# Nanobody substitutions at the surface of a bacterial PIN domain nuclease

The target is a bacterial PIN domain nuclease, with the sequence: MLLDSNIFIYAVLPQNDKLRNWLSKQDIAASDITRLEVLGYHQLNESDLELFQRLFAMCRIYPVTLSTIESAIQLRRQKKMTLGDSIIAATALENKESLATRNAKDFAWINGLKVIDPFTHV

The starting nanobody, numbered sequentially along its chain, is: QVQLQESGGGLVQAGGSLRLSCAASGSTFKNWLMTWYRQAPGKQREWVATMTSSGGTTYASSVEGRFTLSRDNAKNTVYLQMNSLKPEDTAVYYCNLLVLIREYWGQGTQVTVSS

This is the structural model for those sequences.
């Protein structure tokens, strides 16, 4: 299951124990673009940086490859998408991963992509 | 409730070997870090080695090449193979399990390396 950036952010919030309990039972993954978005945030303090680095160390990490970019190009030609959303969706399709996001409507049009809102399980 | 049990500590002569075990019981998890720490008397706890749920391993420079992490998923157990032991490896060894942001600690196992 490929997590978007927001799911990582929610997973560290004190009130989200139910989300964390559910995620701990899943095979979790992330794209390198998600690592860039989360770890590269200019206002990220050192304690949060260390916390996210430990979370990513628990994940399968998918690189952004030339194949990933070609797939993302095809998705963006079909509908308006951010660069990040197109790369994450292409990564999930390429690796046969479901996509975990709170914004399921943004991805529901993509054939062959299973989209999960983790908060429907909490 | 998750519980951790260390075992395999003991007395060994310098140059000898020991294998430590950290067995997890209770809930099972697919995403975790398992870390070995050690603490000698009067010293701060130091990081020794970490294994990820994906199988990645990292080692402190003081033990790299001498210590090796492995696991048995059927037994929910991580092993620390300690070779070429030195008197400075004498410490209580603790296992730590991190599941997302929640930490669990074992009670520790004593390792004593005589010269």

All structures and outcomes described here are computed predictions, and none rests on a laboratory measurement.

## The CDR3 and CDR2 loops

The first variant is L98D, in CDR3. The starting design cannot be placed reliably on the target, so no contacts can be assigned to its Leu98. Predicted binding is far stronger than that of the start. Asp98 forms a salt bridge with the target's Arg54 and rests against its Met58, two residues one helical turn apart. Pairing opposite charges probably helps fix the binder's position. This variant becomes the template, the design on which further substitutions are made.

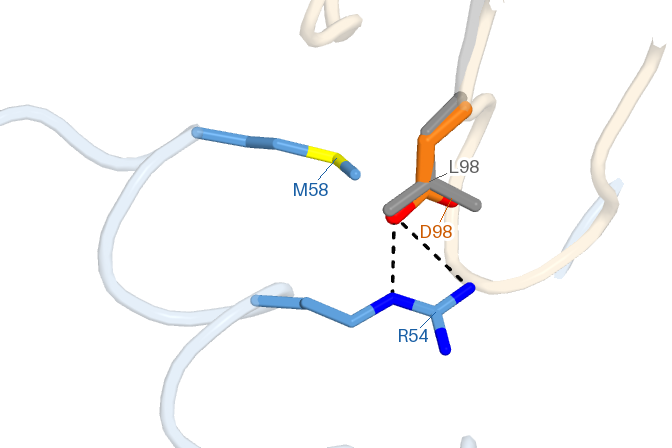
L98D is shown with the old side chain in gray, the new one in orange, and the target's Arg54 and Met58 in blue. Here and below, any dashes link polar atoms that lie close in one sampled model; some don't hold up in repeat predictions, and the text doesn't count them.

S54P alters a CDR2 serine that has no consistent contact with the target. The prediction is a large improvement. Pro54 lies against the target's Met58 and Cys59, and the neighbouring binder residue Ser53 gains a hydrogen bond to the Met58 backbone, although binder Ile101 leaves the target's Arg20. The proline ring offers a nonpolar surface and may also stiffen the loop in a suitable shape. Pro54 joins Asp98 in the template.

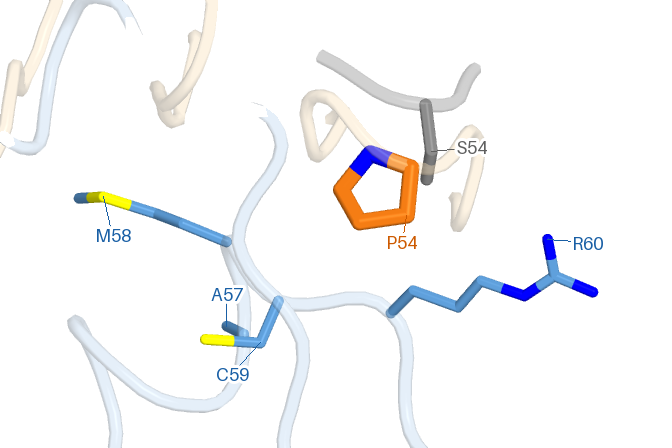
S54P is shown with the target's Ala57, Met58, Cys59 and Arg60.

S53G removes the side chain of the serine that now hydrogen-bonds to the target's Met58 backbone. Modelling suggests much poorer binding. Gly53 makes no lasting contact. The missing hydroxyl is the likeliest cause, perhaps compounded by the flexibility that glycine brings to a loop, and the template keeps Ser53.

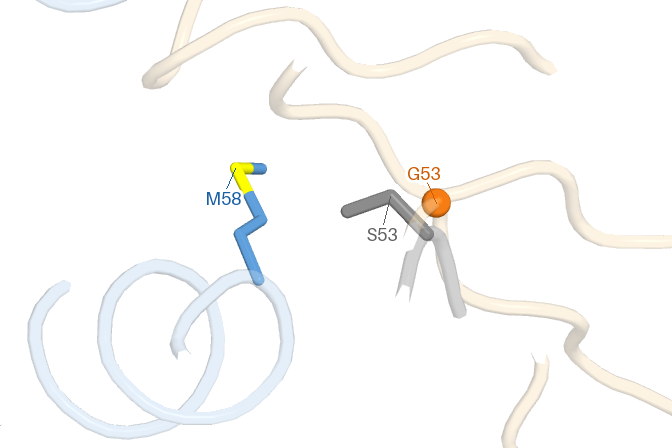
S53G is shown with the target's Met58.

## The CDR1 loop

N31T replaces an asparagine that hydrogen-bonds to the backbone of the target's Leu23 and Gln26 and sits against its Ile28 and Met58. There is reason to expect weaker binding. Thr31 preserves the Gln26 bond and both packing contacts, and adds packing and a backbone-to-backbone hydrogen bond with the target's Ser24. However, the Leu23 bond disappears, as does a salt bridge between binder Lys30 and target Asp27. A short, branched side chain apparently cannot bridge the two backbone sites as the amide does. Asn31 stays.

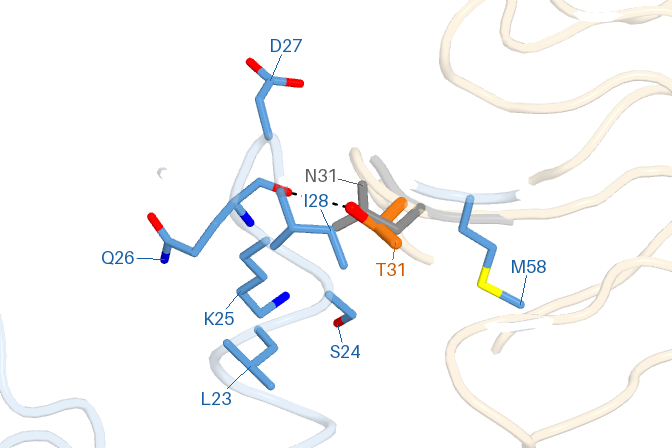
N31T is shown with the target's Leu23 through Ile28, and Met58.

In L33Q, the substituted leucine is one that packs against the target's Arg54, Ala57 and Met58. The variant's predicted binding falls below the template's. Gln33 only grazes these residues, and binder Asn31 loses contact with Met58. Binder Thr52 gains a hydrogen bond to the target's Ala57 backbone and Ile101 returns to Arg20, but these do not compensate. A polar amide is probably a poor partner for this largely nonpolar patch, and Leu33 is retained.

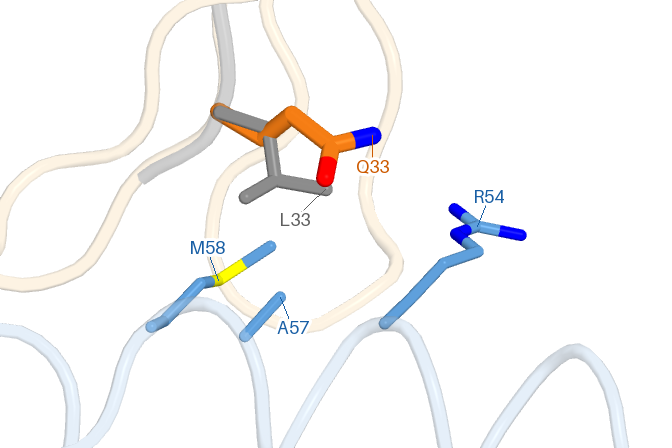
L33Q is shown with the target's Arg54, Ala57 and Met58.

F29I changes a phenylalanine that merely brushes the target's Ser24. The computed result is far worse. Ile29 has no steady contact, but the loss of so light a touch does not explain the size of the effect. The aromatic ring may instead support the fold of CDR1 from within. Phe29 remains in the template.

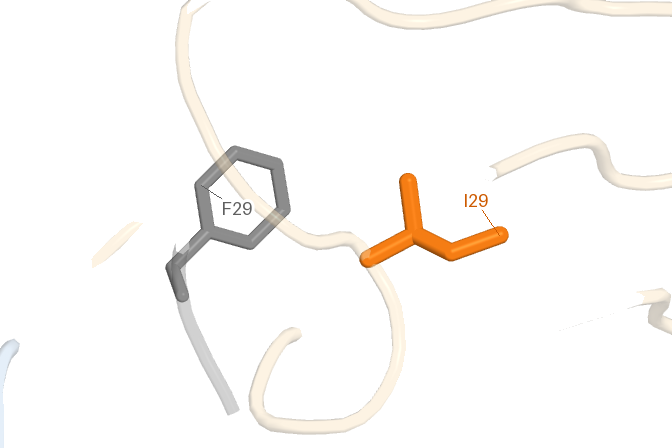
F29I is shown with the old binder laid onto the new pose, and no target residue is close enough to be drawn.

## Side chains of CDR3 and CDR1

I101N acts on a CDR3 isoleucine that lies against Leu51, Arg54 and Leu55 of a target helix. The prediction points to poorer binding. Asn101 holds only Leu51, while binder Ser27 picks up a hydrogen bond to the target's Lys25. A small polar residue seems unable to cover this leucine-rich surface, and the substitution is not kept.

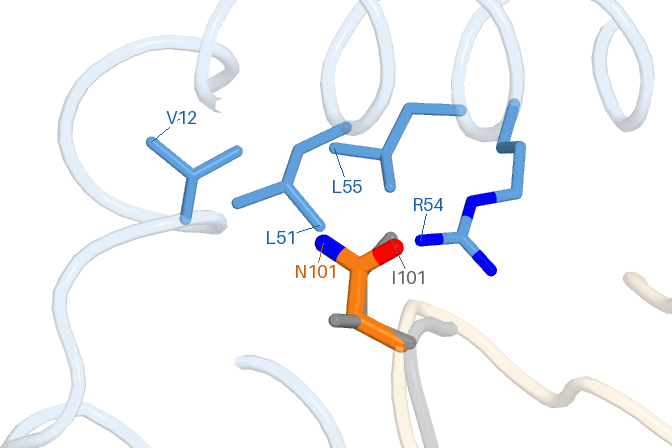
I101N is shown with the target's Val12, Leu51, Arg54 and Leu55.

N31D returns to the asparagine that bonds to the target's Leu23 and Gln26 backbone and touches its Ile28 and Met58. Binding is expected to be much weaker, and the variant can no longer be placed with confidence. Aspartate has nearly the same shape as asparagine, but its side chain cannot donate hydrogen bonds and would probably be repelled by backbone carbonyls. This inference also fits the milder decline with threonine, which retains a donor. Asn31 again stays.

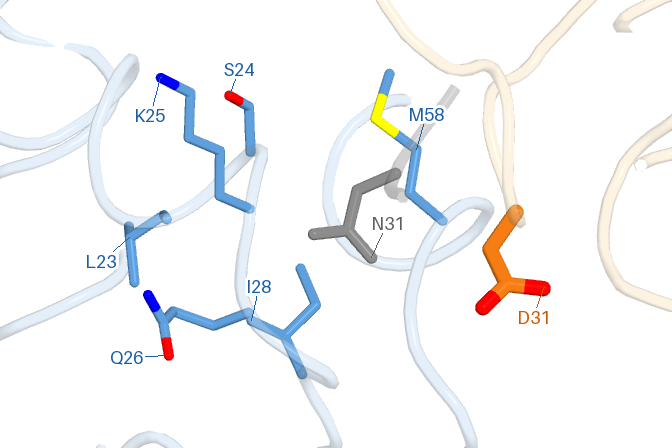
N31D is laid onto the earlier design's pose, with the target's Leu23, Ser24, Lys25, Gln26, Ile28 and Met58.

D98E lengthens by one carbon the acid that pairs with the target's Arg54 and contacts its Met58. Here the modelled binding is on par with that of the template. Glu98 keeps both interactions and also packs along Arg54. Elsewhere, binder Glu103 loses its own salt bridge to Arg54, and Ile101 exchanges the target's Leu55 for Arg20. Either acid appears able to serve the arginine, and with no advantage in changing, the template keeps Asp98.

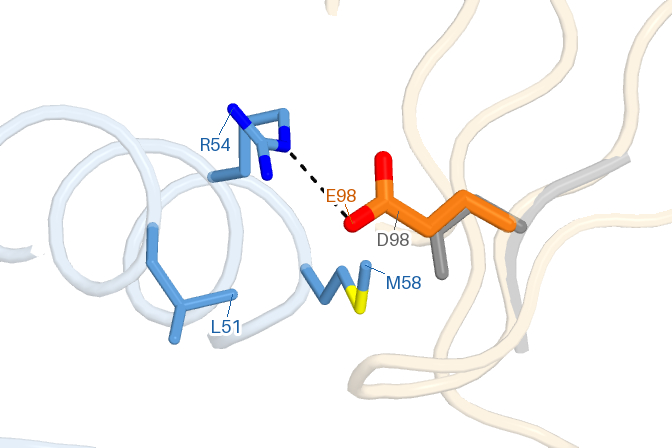
D98E is shown with the target's Leu51, Arg54 and Met58.

L33F puts an aromatic ring in place of the leucine resting on the target's Arg54, Ala57 and Met58. The prediction is a large deterioration, with no dependable arrangement of the complex. The ring is plausibly too bulky or rigid for the space. Taken with L33Q, this suggests that the site selects for shape as well as nonpolar character, and Leu33 is kept.

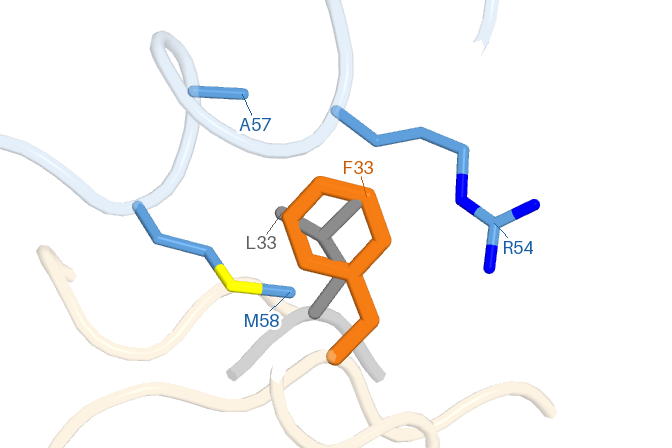
L33F is shown with the target's Arg54, Ala57 and Met58.

## The position facing the target's Arg54

D98L restores the original leucine, now alongside Pro54, in place of the aspartate that bridges to the target's Arg54 and touches its Met58. Modelling indicates weaker binding. Leu98 packs against both residues but cannot form a salt bridge. As with D98E, the bridge from binder Glu103 is lost and Ile101 shifts from the target's Leu55 to Arg20. Because the glutamate variant tolerates those same changes, the missing charge at position 98 is the more likely cause. The template is unchanged.

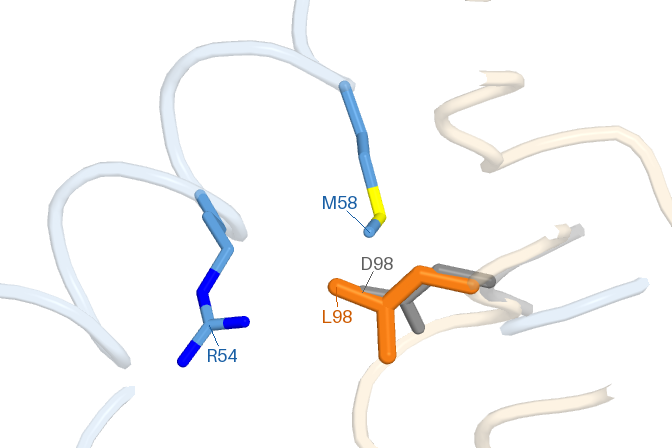
D98L is shown with the target's Arg54 and Met58.

D98G removes the side chain that supplies the Arg54 salt bridge and the Met58 contact. A much weaker interaction is expected. Gly98 scarcely reaches either target residue. Binder Asn31 trades the target's Met58 for Ser24, Ile101 again moves from Leu55 to Arg20, and the backbone of binder Thr28 gains a hydrogen bond to the target's Lys25. Losing both charge and bulk probably explains why glycine fares worse than leucine. It is not adopted.

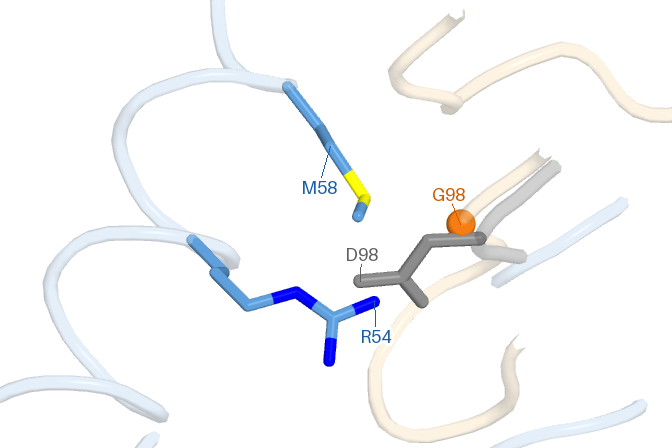
D98G is shown with the target's Arg54 and Met58.

D98N exchanges the same aspartate, the partner of the target's Arg54 and Met58, for a neutral amide of similar size. Its predicted binding is weaker than the template's. Asn98 touches both residues only lightly, the Glu103 salt bridge is absent, and Ile101 makes the same shift. Since shape is nearly conserved, this comparison offers the clearest support for a role of negative charge. Asp98 is retained.

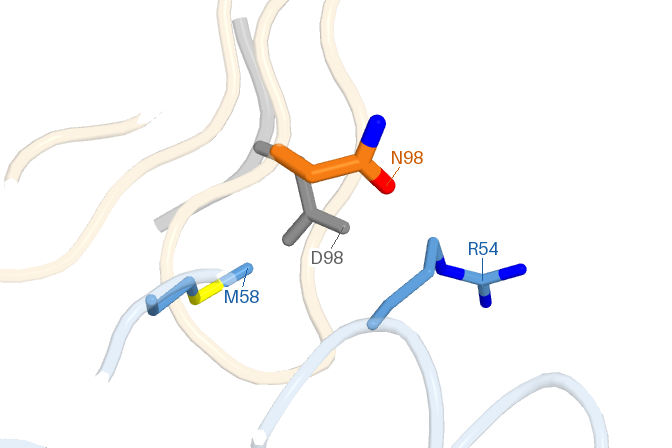
D98N is shown with the target's Arg54 and Met58.

## The hydrophobic stretch of CDR3

I101V shortens the isoleucine that covers the target's Leu51, Arg54 and Leu55. The computed outcome is worse. Val101 keeps Leu51 and meets the target's Arg20, but gives up the other two. Valine is nonpolar yet loses the same contacts as asparagine, which suggests that reach matters here. The template keeps Ile101.

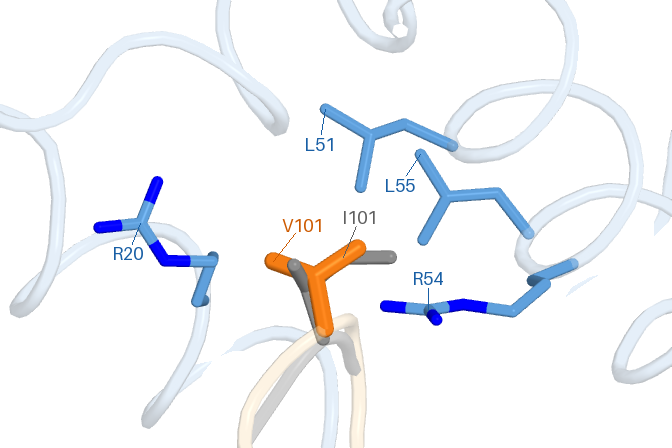
I101V is shown with the target's Arg20, Leu51, Arg54 and Leu55.

L100T replaces a leucine with broad contacts, spanning the target's Arg20, Leu23, Ser24, Leu55 and Met58. The prediction suggests essentially unchanged binding. Thr100 contacts only Ser24, so the contacts do not explain this tolerance, and a residue that touches much of the target need not be indispensable. The template keeps Leu100.

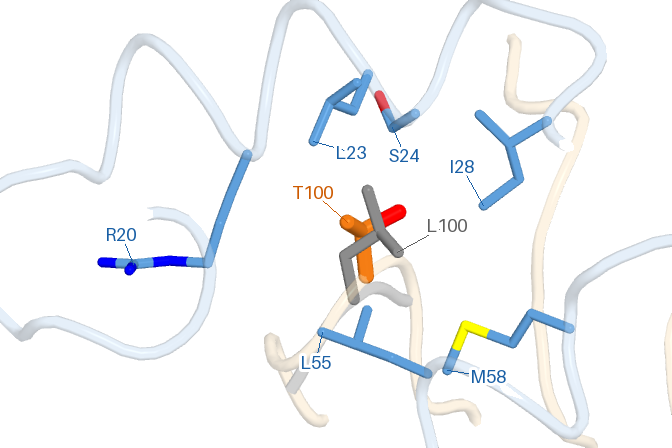
L100T is shown with the target's Arg20, Leu23, Ser24, Ile28, Leu55 and Met58.

I101L swaps the isoleucine on the target's Leu51, Arg54 and Leu55 for its isomer. There is reason to expect stronger binding. Leu101 keeps all three contacts and adds the target's Val12 and Arg20. Moving the branch point farther from the backbone seems to let the side chain hold Arg20 and Leu55 together, whereas isoleucine tends to give up one for the other. The substitution is carried into the template.

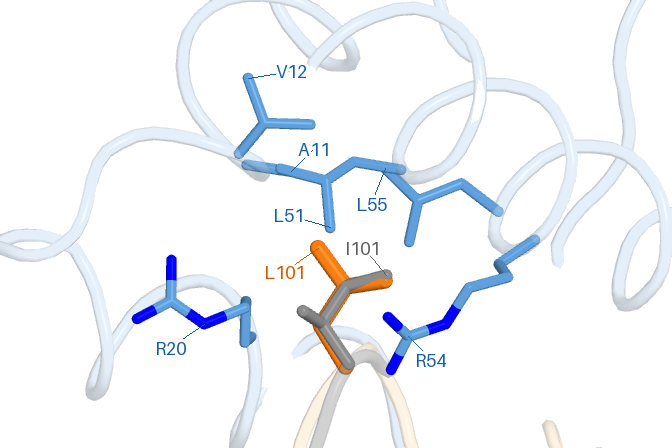
I101L is shown with the target's Ala11, Val12, Arg20, Leu51, Arg54 and Leu55.

## The interface as a whole

The best design is S54P+L98D+I101L, which has a confidently modelled interface and is predicted to bind far better than the starting nanobody.

Its sequence is: QVQLQESGGGLVQAGGSLRLSCAASGSTFKNWLMTWYRQAPGKQREWVATMTSPGGTTYASSVEGRFTLSRDNAKNTVYLQMNSLKPEDTAVYYCNLDVLLREYWGQGTQVTVSS

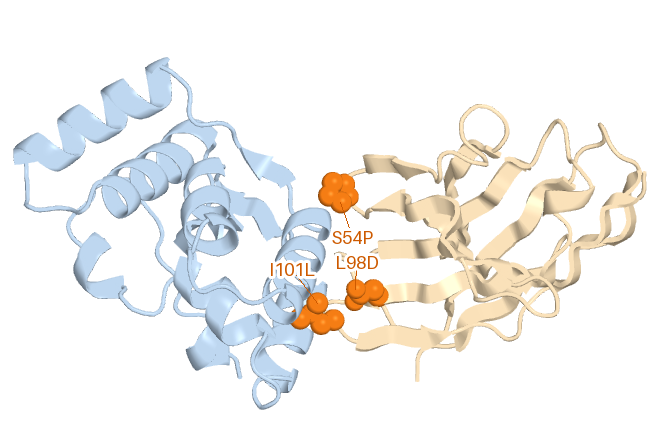
The final complex is shown with the target in pale blue, the binder in pale orange, and the side chains that differ from the start as orange spheres.

The predictions favor a binder organised around the target's Arg54 and Met58. Position 98 should carry an acid, aspartate or glutamate, to pair with the arginine. Leucine is preferred at 33, against Arg54, Ala57 and Met58, and at 101, where it spans the target's Val12, Arg20, Leu51, Arg54 and Leu55. In CDR2, proline at 54 covers the target's Met58 and Cys59, while serine at 53 bonds to the Met58 backbone. In CDR1, asparagine at 31 engages the backbone of the target's Leu23 and Gln26, and phenylalanine at 29 is worth preserving despite its minimal contact. Binder Lys30 and Glu103 add salt bridges to the target's Asp27 and Arg54, respectively, though neither is tested by substitution. Position 100 accepts leucine or threonine.

The same predictions argue against a neutral residue at 98, especially glycine, against glycine at 53 and isoleucine at 29, and against threonine or, more strongly, aspartate at 31. They also disfavor a polar amide or an aromatic ring at 33, and a shorter side chain at 101, whether polar or nonpolar.